# Shaping a nanobody against LsrG

The surface this nanobody covers on its target, the autoinducer 2-degrading protein LsrG from Lipacirellulaceae, combines an exposed strand with neighboring helices. Both carry charged side chains interspersed with hydrophobic ones.

Target sequence: MIALSVKFDVAPEHVEAFRVAVLQHAKNSLGEEGCRRFDVCIDPEDAQRFFLYEMYDDKEALEVHRAADYFTKFGDTIENWVTDKDISLWKLASATAADAV

Starting nanobody: DVQLVESGGGLVNPGGSLRLSCAASGRFRSSIATGWFRQAPGKEREFVVAIDVTGDTKDAVSLEGRFTISRDNAKNTVYLQINSLRPEDTAVYYCASGSPFRESLSDSVEDYKYWGQGTLVTVSS

The two are predicted to dock like this:
């Protein structure tokens, strides 16, 4: 299982538009058979900073995600709103779950 | 926005090995696909190998697997390991980056927007 950390710095005049777009992107991504998690987080001290925590079954599932038409459309939409982007890929060392009851 | 600096070029004997580095700095430095190209005197830039942010690679088939790309994410540095060096590998080697917003493992020069200044590799005869 692959975990993906994506951080965006967004120009202040585009933050609300980015929020709408990234939440729709999260919904689209969660429709994929191989996407297990897609959380959208906002820095509590800087509304311009977003953190996406994503999980995919394997590298092939991540390739399916990155090949989707809505992935390309999302990139095109946000390209002029984003002032920085950071991405890192992680392997899950242990498959643990805290059962929410 | 991203800046790329190559290093590690030099003079080597035939059959030797060399490791080139491409250090990325500035905005988007951790979110770019990186490619290596080379240019021999009087020739056009030629694709060597590329790596994307997920670790997928694309190699030039003509280079017979002698060129291996790797990434150190903590240093924002991509490496090119060149093995079994031949006199025809003599060239200026360039690293280049694509867009942080488009997925592409491309072998085409025109798909790369940001370029380093190059590092010279000379294989003696």
């Amino acid at each position: 299982m692959i975990a993906l950390s994506v951080k965006f710095d967004v120009a202040p005049e585009h933050v609300e538009a980015f929020r709408v777009a990234v939440l729709q992107h999260a919904k689209n991504s969660l429709g994929e058979e191989g996407c297990r998690r897609f959380d959208v987080c906002i820095d509590p001290e800087d509304a311009q900073r977003f953190f996406l925590y994503e999980m995919y079954d394997d590298k092939e599932a991540l390739e399916v995600h990155r090949a989707a038409d809505y992935f390309t459309k999302f990139g095109d939409t946000i390209e002029n709103w984003v002032t920085d982007k950071d991405i890192s890929l992680w392997k899950l060392a242990s498959a643990t779950a805290a059962d929410a009851v | 926005d991203v800046q790329l600096v190559e290093s590690g070029g030099g003079l080597v004997n035939p059959g030797g090995s060399l490791r080139l580095s491409c250090a990325a700095s500035g905005r988007f430095r951790s979110s770019i696909a990186t490619g290596w190209f080379r240019q021999a005197p009087g020739k056009e830039r030629e694709f060597v190998v590329a790596i994307d942010v997920t670790g997928d690679t694309k190699d030039a088939v003509s280079l017979e697997g002698r060129f291996t790309i790797s990434r150190d994410n903590a240093k924002n540095t991509v490496y090119l390991q060149i093995n079994s060096l031949r006199p025809e590998d003599t060239a200026v080697y360039y690293c280049a980056s694509g867009s942080p917003f488009r997925e592409s493992l491309s072998d085409s020069v025109e798909d790369y927007k940001y370029w380093g200044q190059g590092t010279l590799v000379t294989v003696s005869s």

All structures and binding effects described here are computed, not measured. Residues are numbered sequentially along each chain, without antibody-specific numbering. Each mutant changes the binder and is compared with the working design, the best so far.

## 1. Positions 30 and 101

This mutant has arginine in place of Ser30 and tyrosine in place of Phe101. In CDR1, Ser30 hydrogen-bonds to the target's Asp86; in CDR3, Phe101 rests against its Gly75, Ile78, Glu79 and Val82. Set against the starting design, the mutant's predicted binding is inferior. No reliable pose emerges, leaving the cause open.

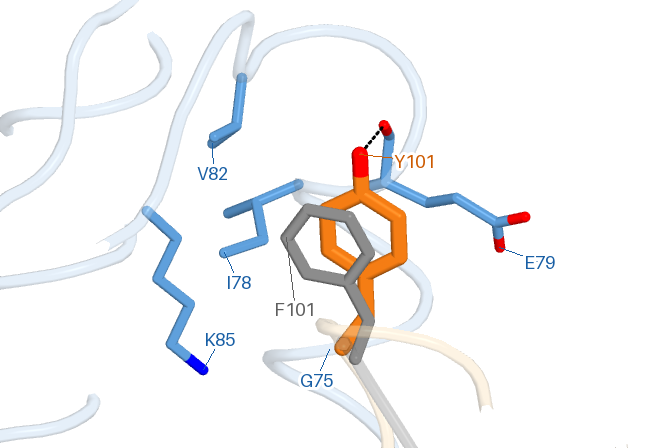
Tyrosine in place of Phe101 near the target's Ile78, Glu79 and Val82, with old side chains gray, new ones orange and target residues blue. The close-ups each come from a single predicted structure, whose polar contacts are dashed; the text counts only contacts that most of the models share.

## 2. Positions 30 and 56

Next come leucine in place of Ser30, the partner of the target's Asp86, and glutamate in place of Asp56. In CDR2, Asp56 forms a salt bridge with the target's Lys59 but lies near its like-charged Glu63. The binder shows a large predicted loss in affinity. Its placement is uncertain, though leucine cannot supply serine's hydrogen bond and glutamate retains the potentially repulsive charge.

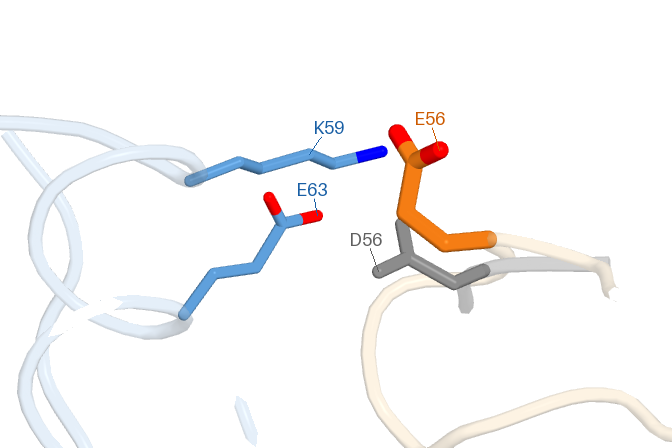
Glutamate in place of Asp56, with the target's Lys59 and Glu63.

## 3. Positions 27 and 28

The changes are methionine in place of Arg27 and tryptophan in place of Phe28. Arg27 hydrogen-bonds to the target's backbone at Thr83, while Phe28 lies along its residues 83 to 85. So changed, the binder is expected to bind less strongly. There is no dependable pose, but methionine lacks arginine's hydrogen-bond donors.

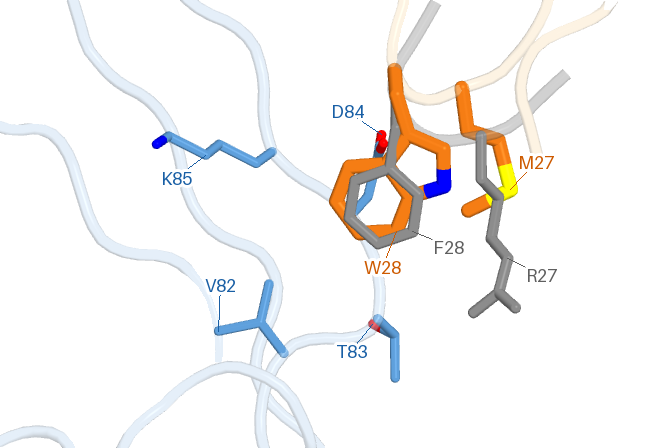
Methionine in place of Arg27 and tryptophan in place of Phe28, beside target residues Val82 to Lys85.

## 4. Positions 30 and 56

This mutant puts asparagine in place of Ser30 and serine in place of Asp56, residues that bond to the target's Asp86 and Lys59, respectively. Together they should make binding tighter, according to the prediction, and this becomes the working design.

Asn30 keeps the bond to Asp86, packs against it, and pairs backbone to backbone with the target's Ile87. Ser56 only grazes Lys59 and Glu63. Closer strand pairing, relief of repulsion, or both may outweigh the lost salt bridge.

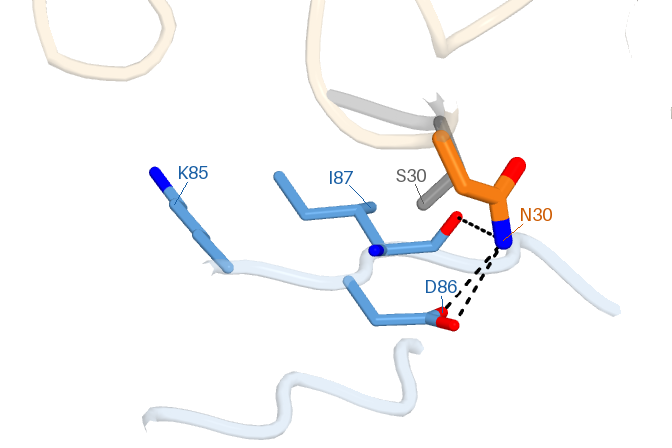
Asparagine in place of Ser30, with the target's Lys85, Asp86 and Ile87.

## 5. Positions 54 and 102

Here we have isoleucine in place of Thr54, which touches the target's Leu62 and Leu89, and phenylalanine in place of Arg102, which forms a salt bridge with its Asp76. The computed verdict is a probably neutral pair, and the working design stays.

Ile54 adds packing against the target's Lys59 and Arg66, while Phe102 lies on its Gly75, Asp76 and Glu79. Extra packing may offset the missing charge pair.

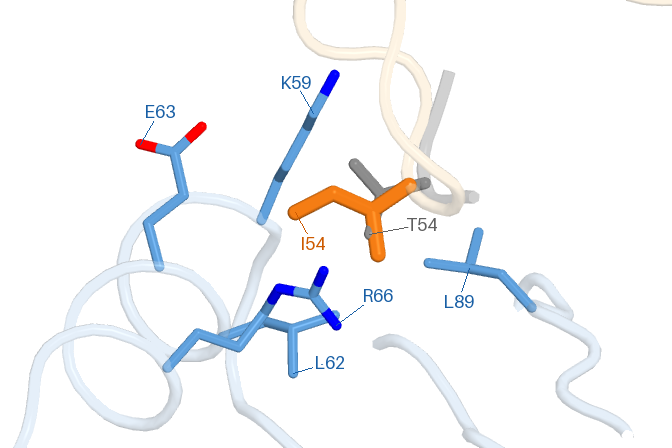
Isoleucine in place of Thr54, among the target's Lys59, Leu62, Arg66 and Leu89.

## 6. Positions 30 and 55

The mutant carries leucine in place of Asn30, which bonds to the target's Asp86 and Ile87, and lysine in place of Gly55, which brushes its Lys59. When these enter the working design, predicted binding declines sharply. No convincing pose results; losing a polar side chain or bringing two lysines together could each be costly.

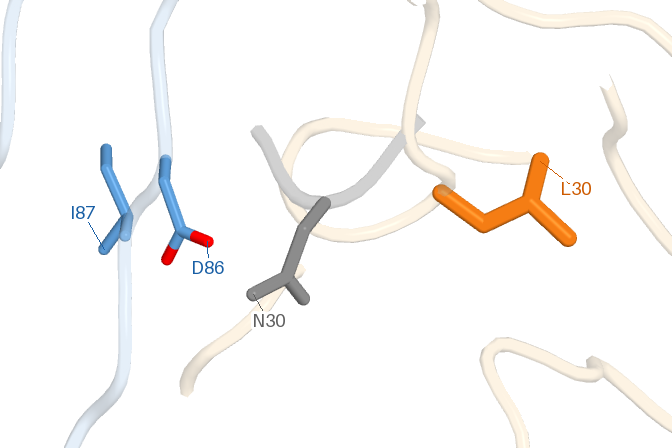
Leucine in place of Asn30, overlaid on the earlier pose beside the target's Asp86 and Ile87.

## 7. Positions 101 and 102

Consider leucine in place of Phe101, which covers the target's patch around Ile78, and serine in place of Arg102, the partner of its Asp76. Compared with the working design, modelled binding is inferior.

Leu101 reaches the target's Lys85 but leaves Gly75, Ser102 makes no lasting contact, and the binder's Pro100 loses its backbone bond to Lys85. Unlike phenylalanine at 102, serine seems to offer nothing in exchange for the salt bridge.

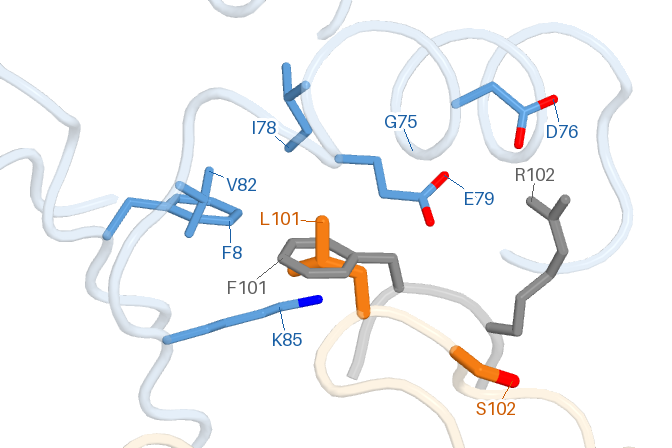
Leucine in place of Phe101 and serine in place of Arg102, near the target's Gly75, Asp76, Ile78 and Glu79.

## 8. Positions 31 and 102

This mutant has tyrosine in place of both Ser31 and Arg102. Ser31 touches the target's Lys85 and Ile87, hydrogen-bonding to the former's backbone; Arg102 pairs with its Asp76. A large loss in affinity is predicted, with no trustworthy pose. Since an aromatic ring is tolerated at 102 in mutant 5, crowding at 31 is a plausible cause.

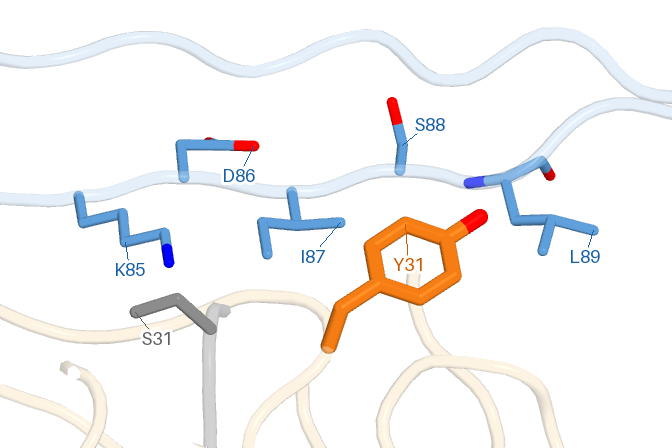
Tyrosine in place of Ser31, overlaid on the earlier pose along target residues Lys85 to Leu89.

## 9. Positions 30 and 100

Now take glycine in place of Asn30, which holds the target's Asp86 and Ile87, and glutamate in place of Pro100, whose backbone bonds to its Lys85. The binder is expected to bind far less strongly.

Glu100 keeps the backbone bond, but Gly30 scarcely reaches the strand, and neighboring CDR1 contacts rearrange. Both changes also add flexibility, which may make the loops costlier to order.

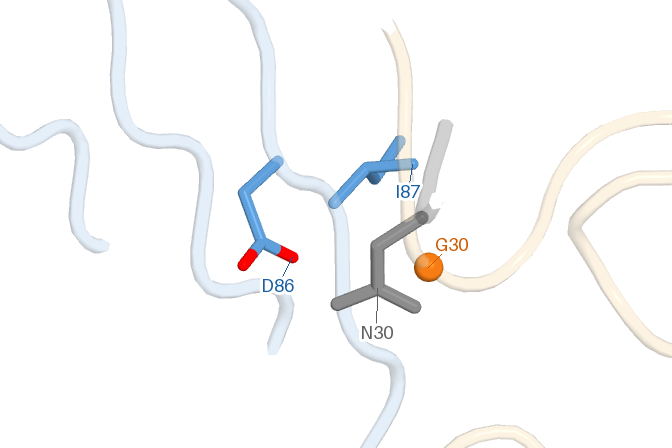
Glycine in place of Asn30, with the target's Asp86 and Ile87.

## 10. Positions 31 and 52

The changes are alanine in place of Ser31, which bonds to the target's Lys85 backbone, and threonine in place of Asp52, which pairs with its Arg66 but sits near its Glu63. In the model, adding them makes binding tighter, and both are carried forward.

Ala31 simply packs against Lys85, Thr52 has no persistent contact, and the binder's Ser56 now hydrogen-bonds to Glu63. As in mutant 4, removing an acid near Glu63 may be worth a salt bridge, although alanine's share cannot be separated.

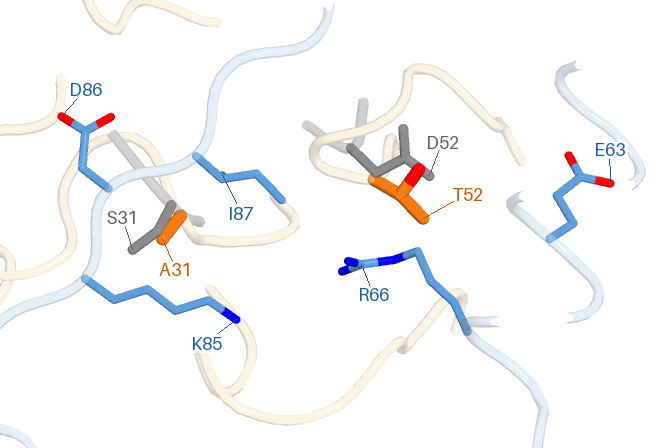
Alanine in place of Ser31 and threonine in place of Asp52, with the target's Glu63, Arg66, Lys85 and Ile87.

## 11. Positions 30 and 53

This mutant has histidine in place of Asn30, hydrogen-bonded to the target's Asp86 and Ile87, and tryptophan in place of Val53, which rests on Ile87. By computation, it is probably a much worse binder.

Trp53 extends to the target's Leu4 and Leu89, but the binder's Thr54 loses Leu89, and His30 makes neither hydrogen bond. Added hydrophobic contact apparently fails to repay these losses.

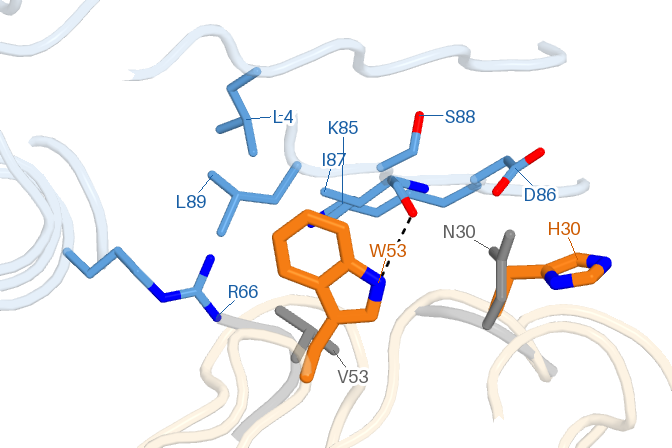
Histidine in place of Asn30 and tryptophan in place of Val53, near the target's Leu4, Asp86, Ile87 and Leu89.

## 12. Positions 27 and 56

Next are tryptophan in place of Arg27 and arginine in place of Ser56, which hydrogen-bond to the target's Thr83 backbone and Glu63, respectively. With these introduced, predicted binding falls steeply. The pose is unresolved, so the cause is unclear, though arginine could meet repulsion from the target's Lys59.

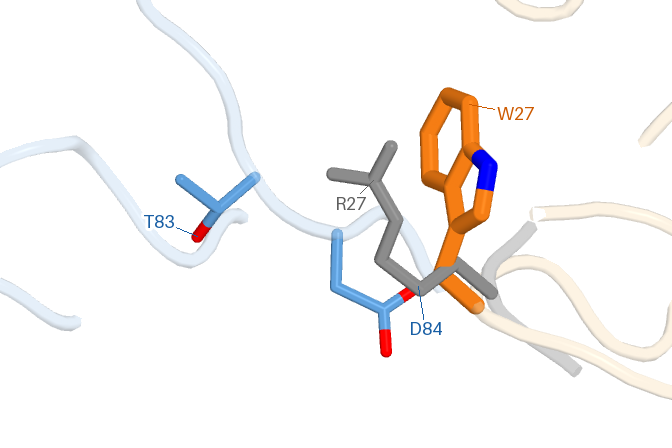
Tryptophan in place of Arg27, overlaid on the earlier pose beside the target's Thr83 and Asp84.

## 13. Positions 98 and 109

This mutant puts arginine in place of Gly98 and glutamate in place of Val109, two CDR3 residues without steady target contact. Set against the working design, its predicted binding is superior, and it takes over that role.

Neither new residue holds the target, so direct contacts do not explain the gain. Elsewhere, the binder's Phe28 regains the target's Val82 and Thr54 hydrogen-bonds to its Arg66, perhaps reflecting an indirect effect on loop shape.

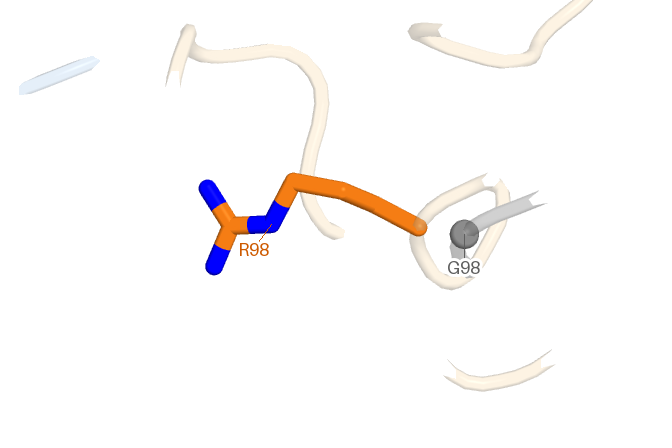
Arginine in place of Gly98, with no target residue close enough to draw.

## 14. Positions 52 and 101

Here tyrosine stands in place of both Thr52, which skims the target's Glu63 and Arg66, and Phe101, seated on its Ile78 patch. The binder shows a large drop in computed affinity.

Tyr101 keeps most of its packing and hydrogen-bonds to the target's Glu79 backbone. Tyr52 lies against Arg66, while the binder's Thr54 loses contacts with the target's Lys59, Leu62 and Arg66. The ring at 52 may push CDR2 out of position.

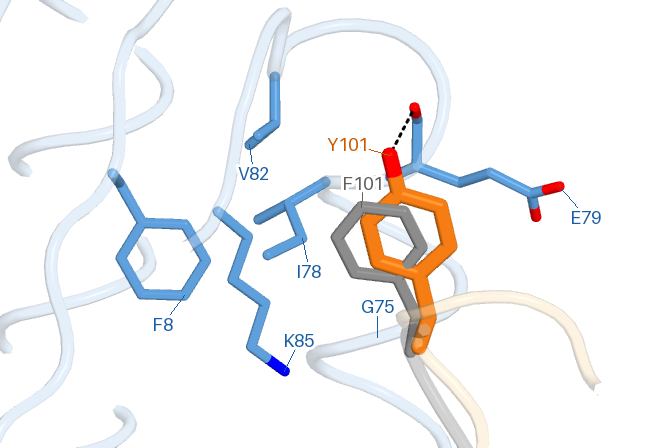
Tyrosine in place of Phe101, with the target's Gly75, Ile78, Glu79 and Val82.

## 15. Positions 28 and 54

The changes are tyrosine in place of Phe28, which lines the target's residues 82 to 85, and lysine in place of Thr54, nestled among its Leu62, Arg66 and Leu89. The resulting binder is expected to bind much less strongly. No firm pose is available, but a positive charge seems ill-suited to leucines and an arginine.

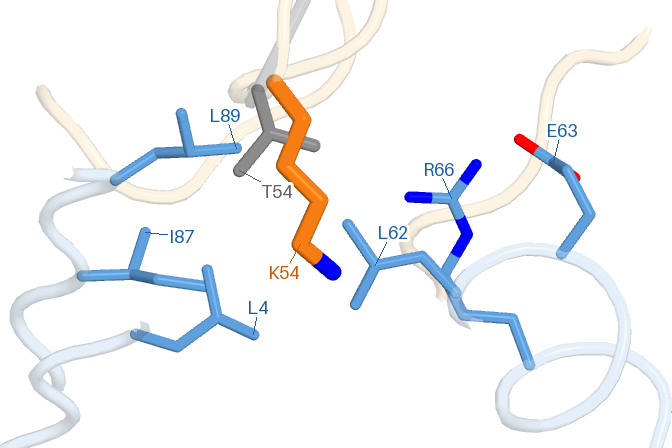
Lysine in place of Thr54, with the target's Leu62, Arg66 and Leu89.

## 16. Positions 54 and 100

This mutant has serine in place of Thr54, which packs on the target's Leu62, Arg66 and Leu89, and glutamine in place of Pro100, backbone-bonded to its Lys85. Adding them should make binding far weaker, by prediction.

Gln100 retains the backbone bond. Ser54 hydrogen-bonds to the target's Glu63 and Arg66 but loses the packing. Threonine's methyl group, proline's rigidity, or both probably matter.

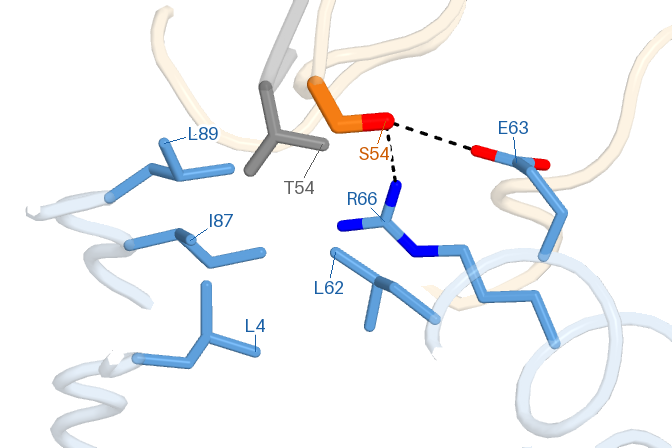
Serine in place of Thr54, with the target's Leu62, Glu63, Arg66 and Leu89.

## What the target wants

The best design is mutant 13, carrying Asn30, Ala31, Thr52, Ser56, Arg98 and Glu109. Its interface is confidently modelled, and its predicted binding is far better than the starting nanobody's.

Final sequence: DVQLVESGGGLVNPGGSLRLSCAASGRFRNAIATGWFRQAPGKEREFVVAITVTGSTKDAVSLEGRFTISRDNAKNTVYLQINSLRPEDTAVYYCASRSPFRESLSDSEEDYKYWGQGTLVTVSS

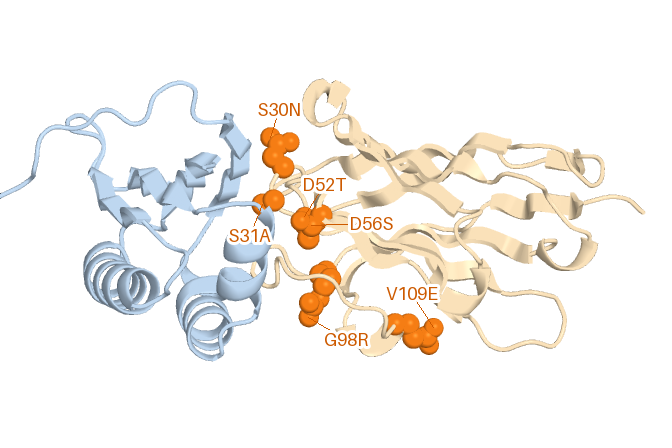
The final complex, with the target pale blue, the binder pale orange, and side chains that differ from the start as orange spheres.

Because changes come in pairs, individual preferences remain inferences. Along the target's strand from Thr83 to Ile87, the predictions favor keeping the binder's Arg27, Phe28, Val53 and Pro100, with a compact hydrogen-bonding residue at 30 and a small one at 31.

Near the target's Glu63, they favor small, neutral side chains at binder positions 52 and 56. Position 54 suits a branched residue, threonine or isoleucine, that reaches the target's Leu62 and Leu89.

In CDR3, they favor Phe101 on the target's Ile78 patch and Glu103 paired with its Arg66 and Lys85. Arg102 pairs with the target's Asp76, although phenylalanine may serve. Arg98 and Glu109 appear to help indirectly.

The predictions argue against acids beside the target's Glu63, bulky residues at binder positions 31, 52 and 53, added positive charge at 54 to 56, and giving up the hydrogen bonds at 30.